The target is a PqqD family protein from unclassified Theionarchaea: MKQDTSLSLVKQVRIREEEFGAIVYDFVKEKAIAVNKTGLSILNLLEERNYTIDQLTEELSRRYKGDVSVIRNHVIAFVERMLEAGIIEGGNGNEQE

The starting binder is an antibody Fv: VH: EVKLLESGPGLVQPSQTLSLTCTVSGFSLAKFALSWVRQPPGKGLEWIAAISYDGSTYYNSALKSRLSINRDTSKSQVFLKMNSLQTEDTAIYFCTRHLLDIHLHYWGPGTMVTVSS VL: DIQMTQSPPSLSASLGDKVTITCQASQDISYYLAWYQQKPGKAPRQLIRYANLRSLGTPSRFSGSGSGRDFSFSISNVASEDIASYYCLQGSSGYTFGAGTKLEIK

In silico complex, binder last:
Amino acid sequence: MKQDTSLSLVKQVRIREEEFGAIVYDFVKEKAIAVNKTGLSILNLLEERNYTIDQLTEELSRRYKGDVSVIRNHVIAFVERMLEAGIIEGGNGNEQE
Amino acid sequence: EVKLLESGPGLVQPSQTLSLTCTVSGFSLAKFALSWVRQPPGKGLEWIAAISYDGSTYYNSALKSRLSINRDTSKSQVFLKMNSLQTEDTAIYFCTRHLLDIHLHYWGPGTMVTVSS
Amino acid sequence: DIQMTQSPPSLSASLGDKVTITCQASQDISYYLAWYQQKPGKAPRQLIRYANLRSLGTPSRFSGSGSGRDFSFSISNVASEDIASYYCLQGSSGYTFGAGTKLEIK
Repeated sequence: MKQDTSLSLVKQVRIREEEFGAIVYDFVKEKAIAVNKTGLSILNLLEERNYTIDQLTEELSRRYKGDVSVIRNHVIAFVERMLEAGIIEGGNGNEQE
Repeated sequence: EVKLLESGPGLVQPSQTLSLTCTVSGFSLAKFALSWVRQPPGKGLEWIAAISYDGSTYYNSALKSRLSINRDTSKSQVFLKMNSLQTEDTAIYFCTRHLLDIHLHYWGPGTMVTVSS
Repeated sequence: DIQMTQSPPSLSASLGDKVTITCQASQDISYYLAWYQQKPGKAPRQLIRYANLRSLGTPSRFSGSGSGRDFSFSISNVASEDIASYYCLQGSSGYTFGAGTKLEIK
């Protein structure tokens, strides 16, 4: 089991930016979820390439002023919510099957 | 709703092979990793094996030579085999789902395995 | 292989006490440590993950701290429902549980 699992955005989701953050729509499952502005920042990063939690934390630490451990905890909680919702997945989820 | 349920033989004899099944629902095995953890009566927890979302397998190094973990994603089942059973292998065996590598959040109720002649 | 040394093996507390349990890793595990509560006859329940992040439904009186090799878990205002065994788990390289701490209320 790798400790720094690479994370990716699932192929069937679309991101629509809103004033509060974004609506993320899974057009296969026909489900939508709202995310805040920090969540949108994380999803935008994942839209470009795969990231680990540490890499996401590093990128957000460049954008946001604050304690790295607090930023990491927000990344972790968001990533866990997105994994449970099926919006993002572990590294092998990027691969075509 | 995420659920996990272990099933196994209950009583087995020394030197035999243990076969355990974890049947899951509410999630896809292709998206989440799953571990087996055991606990001998009155003793602590011991992680024994995992199968990752990509099918990669991982084993407790002390037990690796006797273990095999497999899955059938279409049946929502994960299987554990342990060869050359001894009485020290008597334990409750749990399956548990990872959300991430450290996040063992959902657990089955466990199944008791007794190794005795 | 990473060894986890958990202390103490047992602990007796009065209602309302603050108690602390420690785990020390044999090598740097960064923040890849979780804390579990297990009541007799039940599956473990994760209380804390990533060293200090409370899992869903974990009361705020439970807290975790530490990084690297030295980690602590605390229960403030111990209640009768906290009678359980507590385990740390490292997830940096493989998975290793601490030996456990049995908490009794007295």

The structures and outcomes that follow are computed by a structural model, so they are plausible but unverified by experiment. Binder residues are marked VH or VL and numbered sequentially along each chain; unmarked residues belong to the target.

The site combines a helical face, a short strand and the target's N-terminal loop. On the helices, VL Tyr50 and VL Leu53 cover Ile76, VH Leu100 meets Leu83, and VL Arg49 and VH Arg97 form salt bridges with Glu80 and Glu84, respectively. VH Lys31 and VH Tyr53 reach the strand at Glu89 and Gly90, while VH Asp101 lies along the N-terminal loop. Each variant is compared with the template, the best design so far.

## Variant 1: the three VH loops

VH Ala30Leu + Tyr53Leu + Arg97Pro ranks far worse than the starting design. In the template, VH Ala30 has no stable contact, VH Tyr53 rests on Gly90 and VH Arg97 pairs with Glu84. The variant cannot be placed reliably on the target. Proline removes a positive charge and may distort the base of CDR-H3, making it the natural suspect, but the three swaps are not separated.

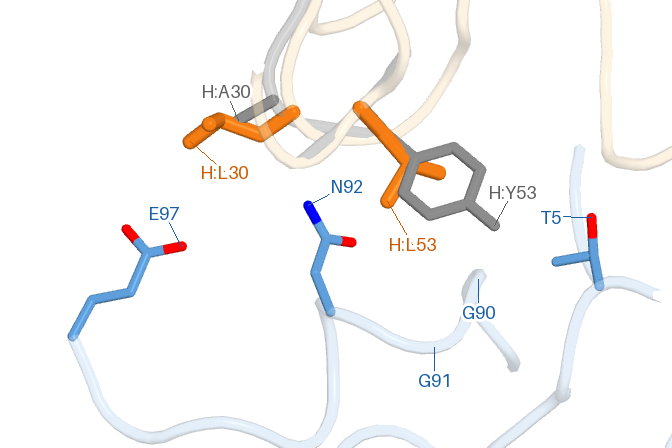
VH Tyr53Leu and VH Ala30Leu, laid onto the template's pose near Gly90, Gly91 and Asn92, with old side chains gray, new ones orange and target residues blue. Here and below, any dashes link polar atoms that lie close in one sampled model; the discussion ignores those that don't recur across predictions.

## Variant 2: CDR-H2 and CDR-H3

VH Tyr53His + Leu99Pro + Asp101Pro leaves predicted binding about level. The histidine only grazes Gly90 and Gly91, and VH Pro99 gives up the contact with Glu80. VH Pro101 keeps Gln3 but loses Met1, Lys2 and the hydrogen bond to Thr5. The bond from VH His103 to Glu80 also disappears. The contacts do not explain why these losses cost so little.

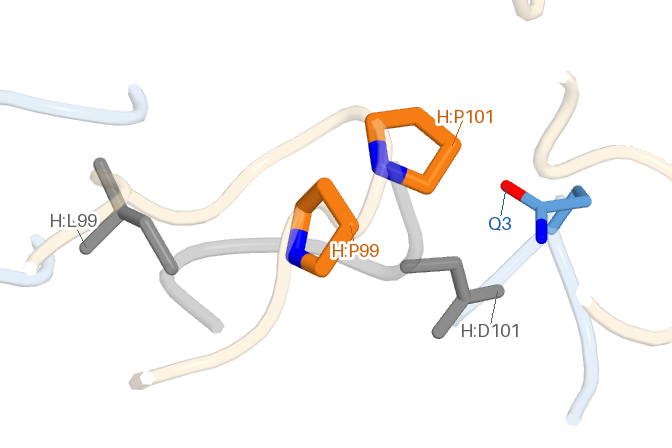
VH Asp101Pro and VH Leu99Pro with target Gln3, the old binder laid onto the new pose.

## Variant 3: a charge in CDR-H1

VH Lys31Arg ranks about the same as the template. Arginine makes the salt bridge to Glu89 that lysine made, so this spot on the strand seems to accept either long, positively charged side chain.

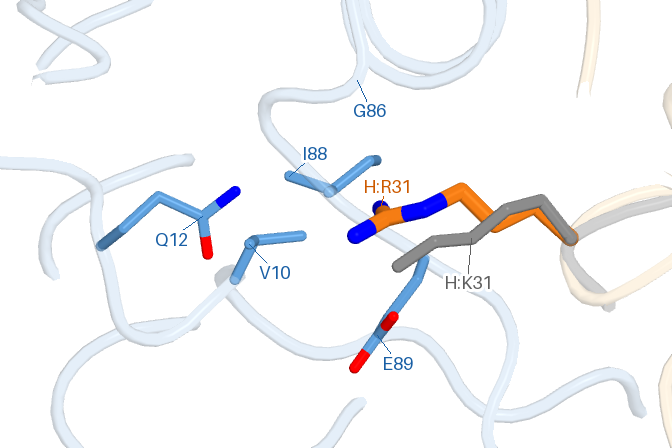
VH Lys31Arg beside target Glu89, Ile88, Gly86, Val10 and Gln12.

## Variant 4: a tyrosine in CDR-L1

With VL Tyr32Asn there is no clear predicted gain or loss. The tyrosine brushes Gln3 and Asp54, whereas the smaller amide hydrogen-bonds to Gln3. Meanwhile Met1 trades VH Tyr58 and VL Tyr95 for VH Tyr53 and VH Leu100, that leucine also reaches Ile53, and VH Asp101 loses its bond to Thr5. These exchanges may simply cancel.

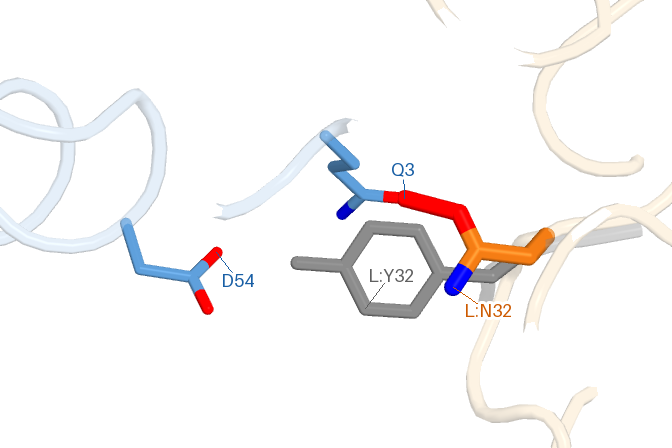
VL Tyr32Asn with target Gln3 and Asp54.

## Variant 5: the start of CDR-H2

Predicted binding hardly moves with VH Ala50Gly. The alanine methyl makes only a glancing contact with Met1, and glycine has no stable one, so little is apparently at stake. Elsewhere VH Tyr53 gains a hydrogen bond to the Gly91 backbone and VH Asp101 leaves Lys2.

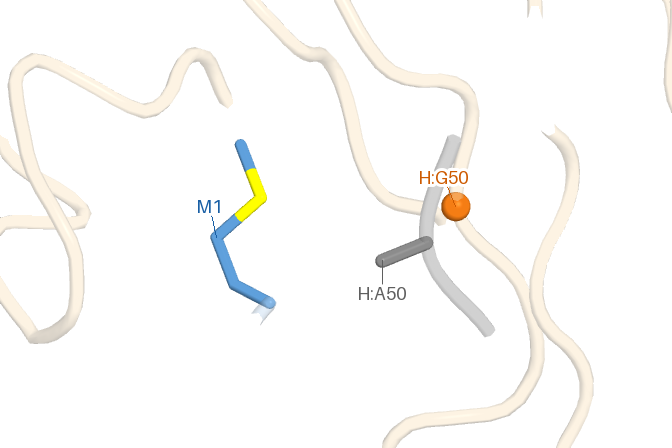
VH Ala50Gly near target Met1.

## Variant 6: a leucine in CDR-L2

VL Leu53Asn is predicted to diminish binding sharply. The leucine lies against Asn73 and Ile76, about one helical turn apart; with asparagine, no dependable binding arrangement emerges. A polar amide is a poor partner for isoleucine and is costly to bury without hydrogen bonds, so this single swap suggests that the patch needs a nonpolar cover.

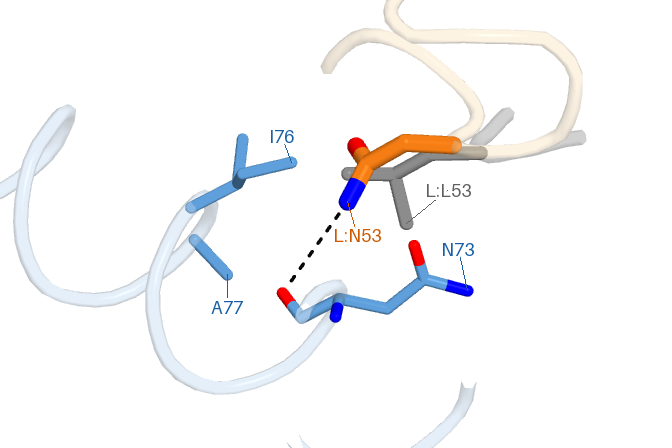
VL Leu53Asn against target Asn73, Ile76 and Ala77.

## Variant 7: a glycine in CDR-L3

VL Gly91Leu brings a large predicted loss. The glycine only just reaches Gln3, and the variant's position on the target is too uncertain to assign contacts. A leucine may crowd the target's N-terminal loop, or CDR-L3 may need backbone angles that glycine adopts most easily. Light contact evidently does not mean that a position is free to change.

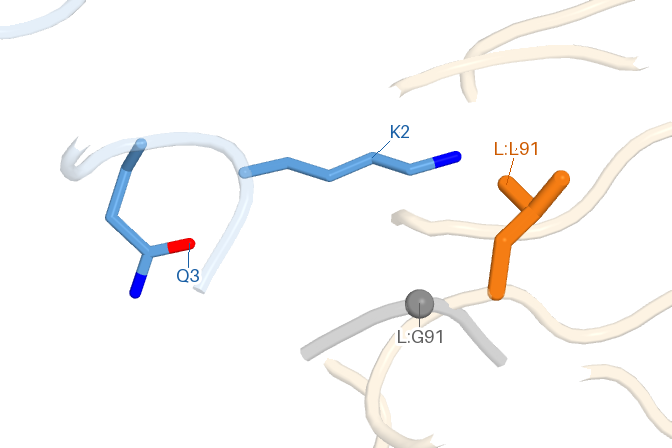
VL Gly91Leu near target Lys2 and Gln3.

## Variant 8: CDR-L2 and CDR-L3

VL Tyr50Asp + Ser92Ala + Gly94Ala is a far poorer predicted binder, with no trustworthy pose. In the template, VL Tyr50 sits on Ile76, VL Ser92 skims Gln3 and VL Gly94 has no stable contact. Replacing an aromatic ring with a carboxylate beside nonpolar Ile76 and near acidic Glu80 is a plausible cause, although either alanine could contribute.

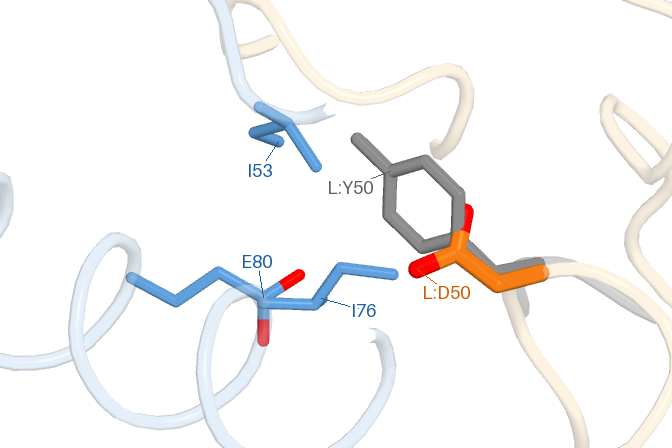
VL Tyr50Asp, laid onto the template's pose, with target Ile53, Ile76 and Glu80.

## Variant 9: a leucine in CDR-H3

VH Leu99Val ranks better and replaces the starting design as the template. Leucine contacts only Glu80, while valine nestles against Glu80, Leu83 and Glu84. The shorter, beta-branched side chain probably fits more closely between these turns of the helix. VH Tyr53 also bonds to the Gly91 backbone and VL Tyr32 settles on Gln3, while VH Asp101 loses Lys2.

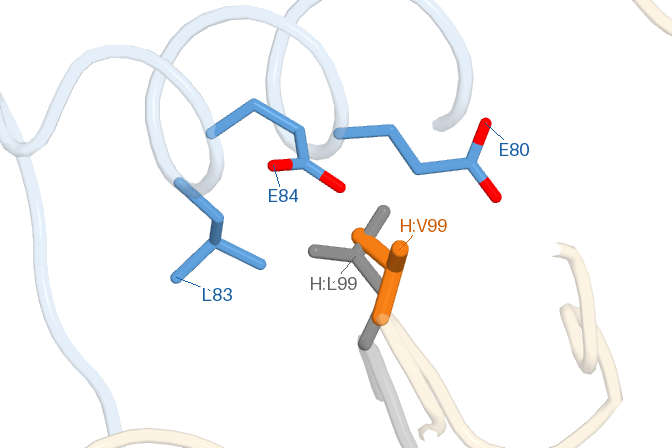
VH Leu99Val among target Glu80, Leu83 and Glu84.

## Variant 10: a tyrosine in CDR-H2

VH Tyr53Gly ranks level with the new template and is not kept. Removing the side chain erases its packing against Gly90 and Gly91 and its hydrogen bond to the Gly91 backbone. The binder shifts, however, bringing VH Asp54 into a hydrogen bond with Asn92 and VH Tyr106 against Glu84, which may compensate.

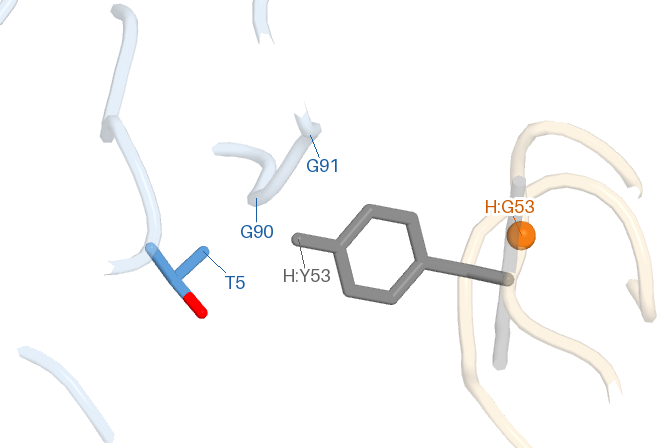
VH Tyr53Gly with target Thr5, Gly90 and Gly91.

## Variant 11: across the VH surface

VH Lys31Arg + Ser52Trp + Asp54Ser + His103Asn is predicted to boost binding, and all four swaps enter the template. VH Trp52 lies against Asn94, where serine only grazed Met1. VH Arg31 brushes Gly86 and Ile88 instead of Glu89, VH Ser54 drops a faint contact with Asn94, and VH Asn103 keeps histidine's hydrogen bond to Glu80 without its packing.

The pose shifts too: VH Leu100 trades Glu80 for Thr5, VL Tyr95 bonds to Gln3, and VH Ala33 leaves Met1. The broad indole may offer the target's C-terminal loop a useful surface, and losing an aspartate may suit that acidic tail, but no single swap can take the credit.

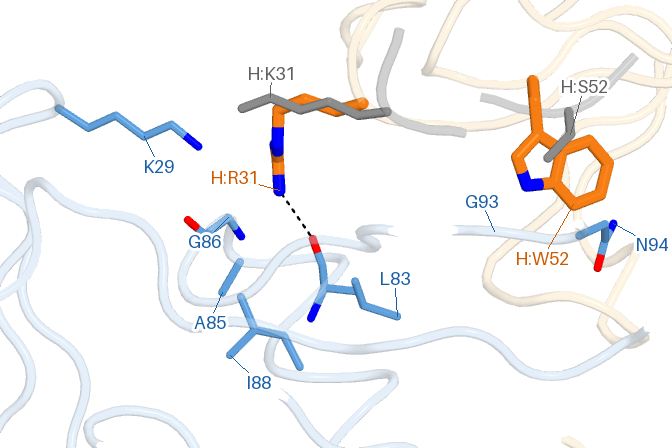
VH Lys31Arg and VH Ser52Trp with target residues including Gly86, Ile88, Gly93 and Asn94.

## Variant 12: beside the tryptophan

VH Tyr53Ser gives a predicted gain and is carried forward. Tyrosine rests on Gly90, whereas serine only skims Gly90 and Gly91, and the neighbouring VH Trp52 now reaches Gly93. Perhaps the small side chain lets the tryptophan settle against the tail in this setting; the serine's own contacts do not explain the gain.

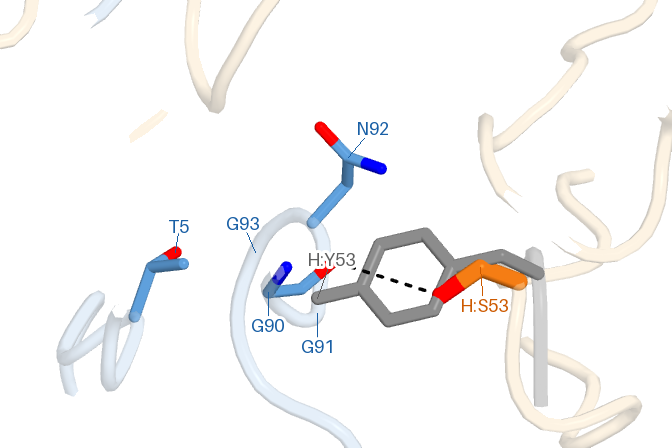
VH Tyr53Ser near target Thr5 and the stretch from Gly90 to Gly93.

## Variant 13: around the target's N-terminus

VH Tyr58Asn + VH Asp101Val + VL Tyr95Ser is predicted to bind worse. VH Asn58 keeps a light touch on Met1 but not on Gln96 or Glu97. VH Val101 still meets Gln3 but cannot hydrogen-bond to Thr5 through its side chain, and VL Ser95 loses a slight contact with Gln3.

Packing also disappears between VH Val99 and Glu84, VH Leu100 and Thr5, and VL Tyr32 and Gln3. This suggests a general loosening, which cannot be pinned on one swap.

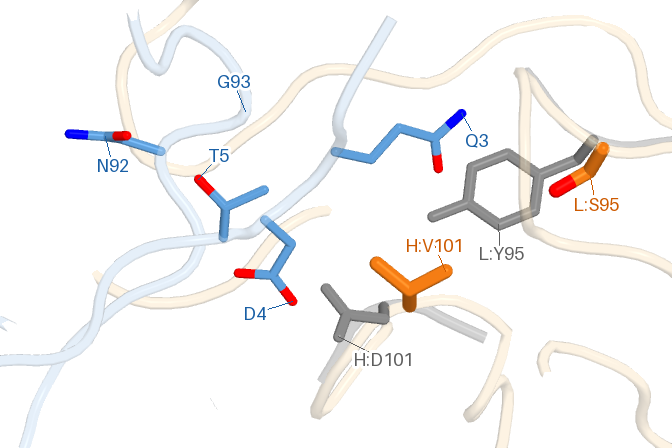
VH Asp101Val and VL Tyr95Ser with target Gln3, Asp4, Thr5, Asn92 and Gly93.

## Variant 14: an alanine in CDR-H1

VH Ala30Thr makes no appreciable difference to the ranking. Neither side chain holds a contact with the target, which fits a position outside the interface. VL Tyr31 gains packing against Asp54 and VL Ser93 bonds to the Met1 backbone, without evident benefit.

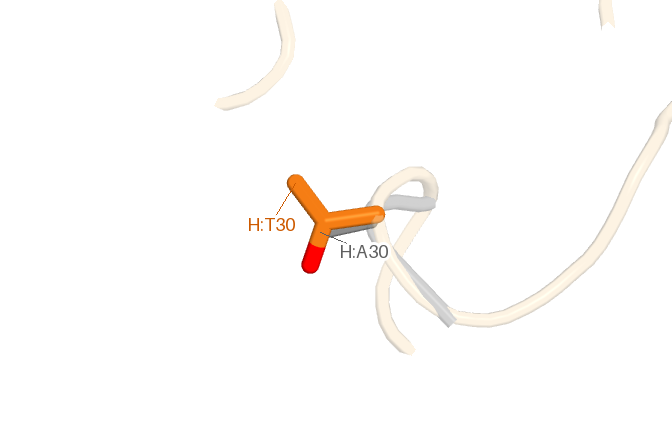
VH Ala30Thr, with no target residue close enough to draw.

## Variant 15: the end of CDR-H3

VH Tyr106Asn is predicted to bind about as well as the template. Tyrosine both leans on Glu84 and hydrogen-bonds to it, and the shorter asparagine does neither. Elsewhere, VH Leu100 gains Glu80 and VL Ser93 bonds to the Met1 backbone, while VH Trp52 loses Gly93 and VL Tyr32 loses Gln3. The contacts of VH Tyr106 appear dispensable, or at least easily offset.

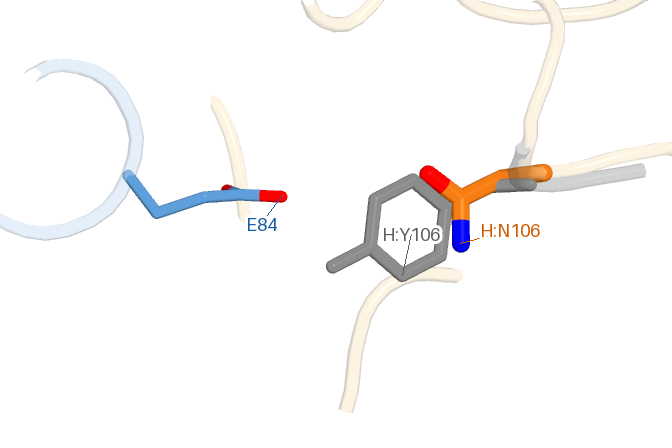
VH Tyr106Asn beside target Glu84.

## Variant 16: an aspartate in CDR-H3

The ranking holds steady with VH Asp101Gly. Aspartate contacts Gln3 and hydrogen-bonds to Thr5; after a shift in pose, glycine lightly touches Gly91, Gly93 and Glu95, and VH Leu100 exchanges Thr5 for Glu80. As in variants 2 and 4, the bond to Thr5 seems optional.

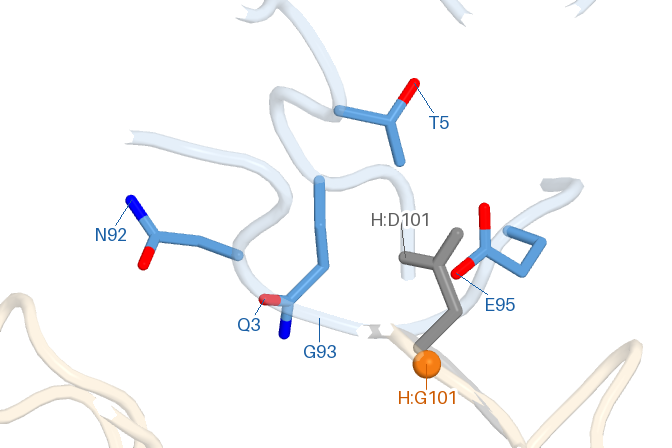
VH Asp101Gly with target Gln3, Thr5, Asn92, Gly93 and Glu95.

## Variant 17: CDR-H2, CDR-H3 and CDR-L2

VH Ser53Tyr + VH His105Ala + VL Ala51Ile is a better predicted binder and becomes the template. The restored tyrosine covers Gly90 and Gly91, which serine only skimmed, and bonds to the Gly91 backbone. Neither of the other positions has a stable target contact before or after. VL Tyr31 gains packing against Asp54 and VL Gly94 makes a main-chain hydrogen bond with Met1, while VH Trp52 loses Gly93.

Since serine outranks tyrosine in variant 12, the reversal alone is an unconvincing explanation. The other two swaps may adjust the loops indirectly, but their roles are not isolated.

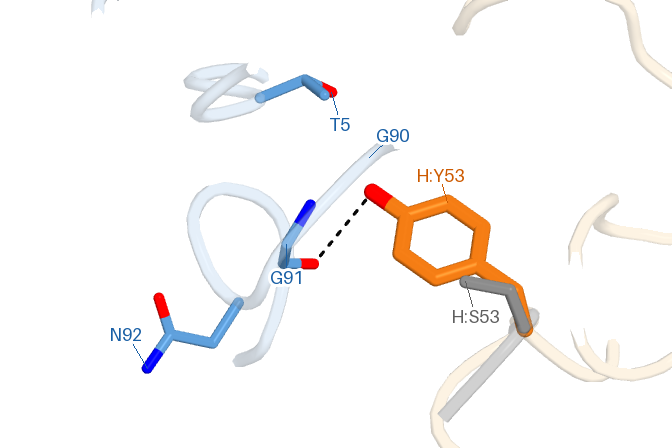
VH Ser53Tyr with target Thr5, Gly90, Gly91 and Asn92.

## The resulting design and what the target wants

Variant 17 is the overall best and ranks far better than the start. It carries VH Lys31Arg + Ser52Trp + Asp54Ser + Leu99Val + His103Asn + His105Ala, together with VL Ala51Ile, and its interface is modelled with confidence.

Its sequence is: VH: EVKLLESGPGLVQPSQTLSLTCTVSGFSLARFALSWVRQPPGKGLEWIAAIWYSGSTYYNSALKSRLSINRDTSKSQVFLKMNSLQTEDTAIYFCTRHVLDINLAYWGPGTMVTVSS VL: DIQMTQSPPSLSASLGDKVTITCQASQDISYYLAWYQQKPGKAPRQLIRYINLRSLGTPSRFSGSGSGRDFSFSISNVASEDIASYYCLQGSSGYTFGAGTKLEIK

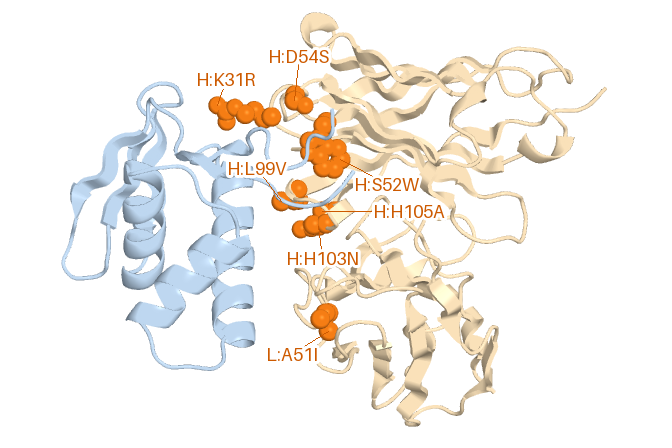
The final complex, with the target pale blue, the binder pale orange and side chains that differ from the start as orange spheres.

The predictions favor close nonpolar packing on the helical face. The clearest evidence is for VL Leu53 over Asn73 and Ile76, and for compact VH Val99 beside Glu80 and Glu84. VL Tyr50 on Ile76 and VH Leu100 on Ile53 and Leu83 extend that cover, while VL Arg49 and VH Arg97 answer the two glutamates with positive charge, although none of these four is tested alone.

Toward the N-terminal loop, the predictions favor keeping VL Gly91, in a CDR-L3 whose backbone ends up hydrogen-bonding to Met1 and Gln3. More tentatively, they favor the aromatic rings of VH Trp52, VH Tyr58 and VL Tyr95 against the target's termini. There is latitude elsewhere: VH position 31 takes lysine or arginine, VH positions 101 and 106 tolerate smaller residues, and the preference at VH position 53 appears to depend on context.

The swaps to avoid are a polar amide at VL position 53 and bulk at VL position 91. On weaker evidence from combined swaps, the predictions also argue against an acid at VL position 50 and proline at VH position 97.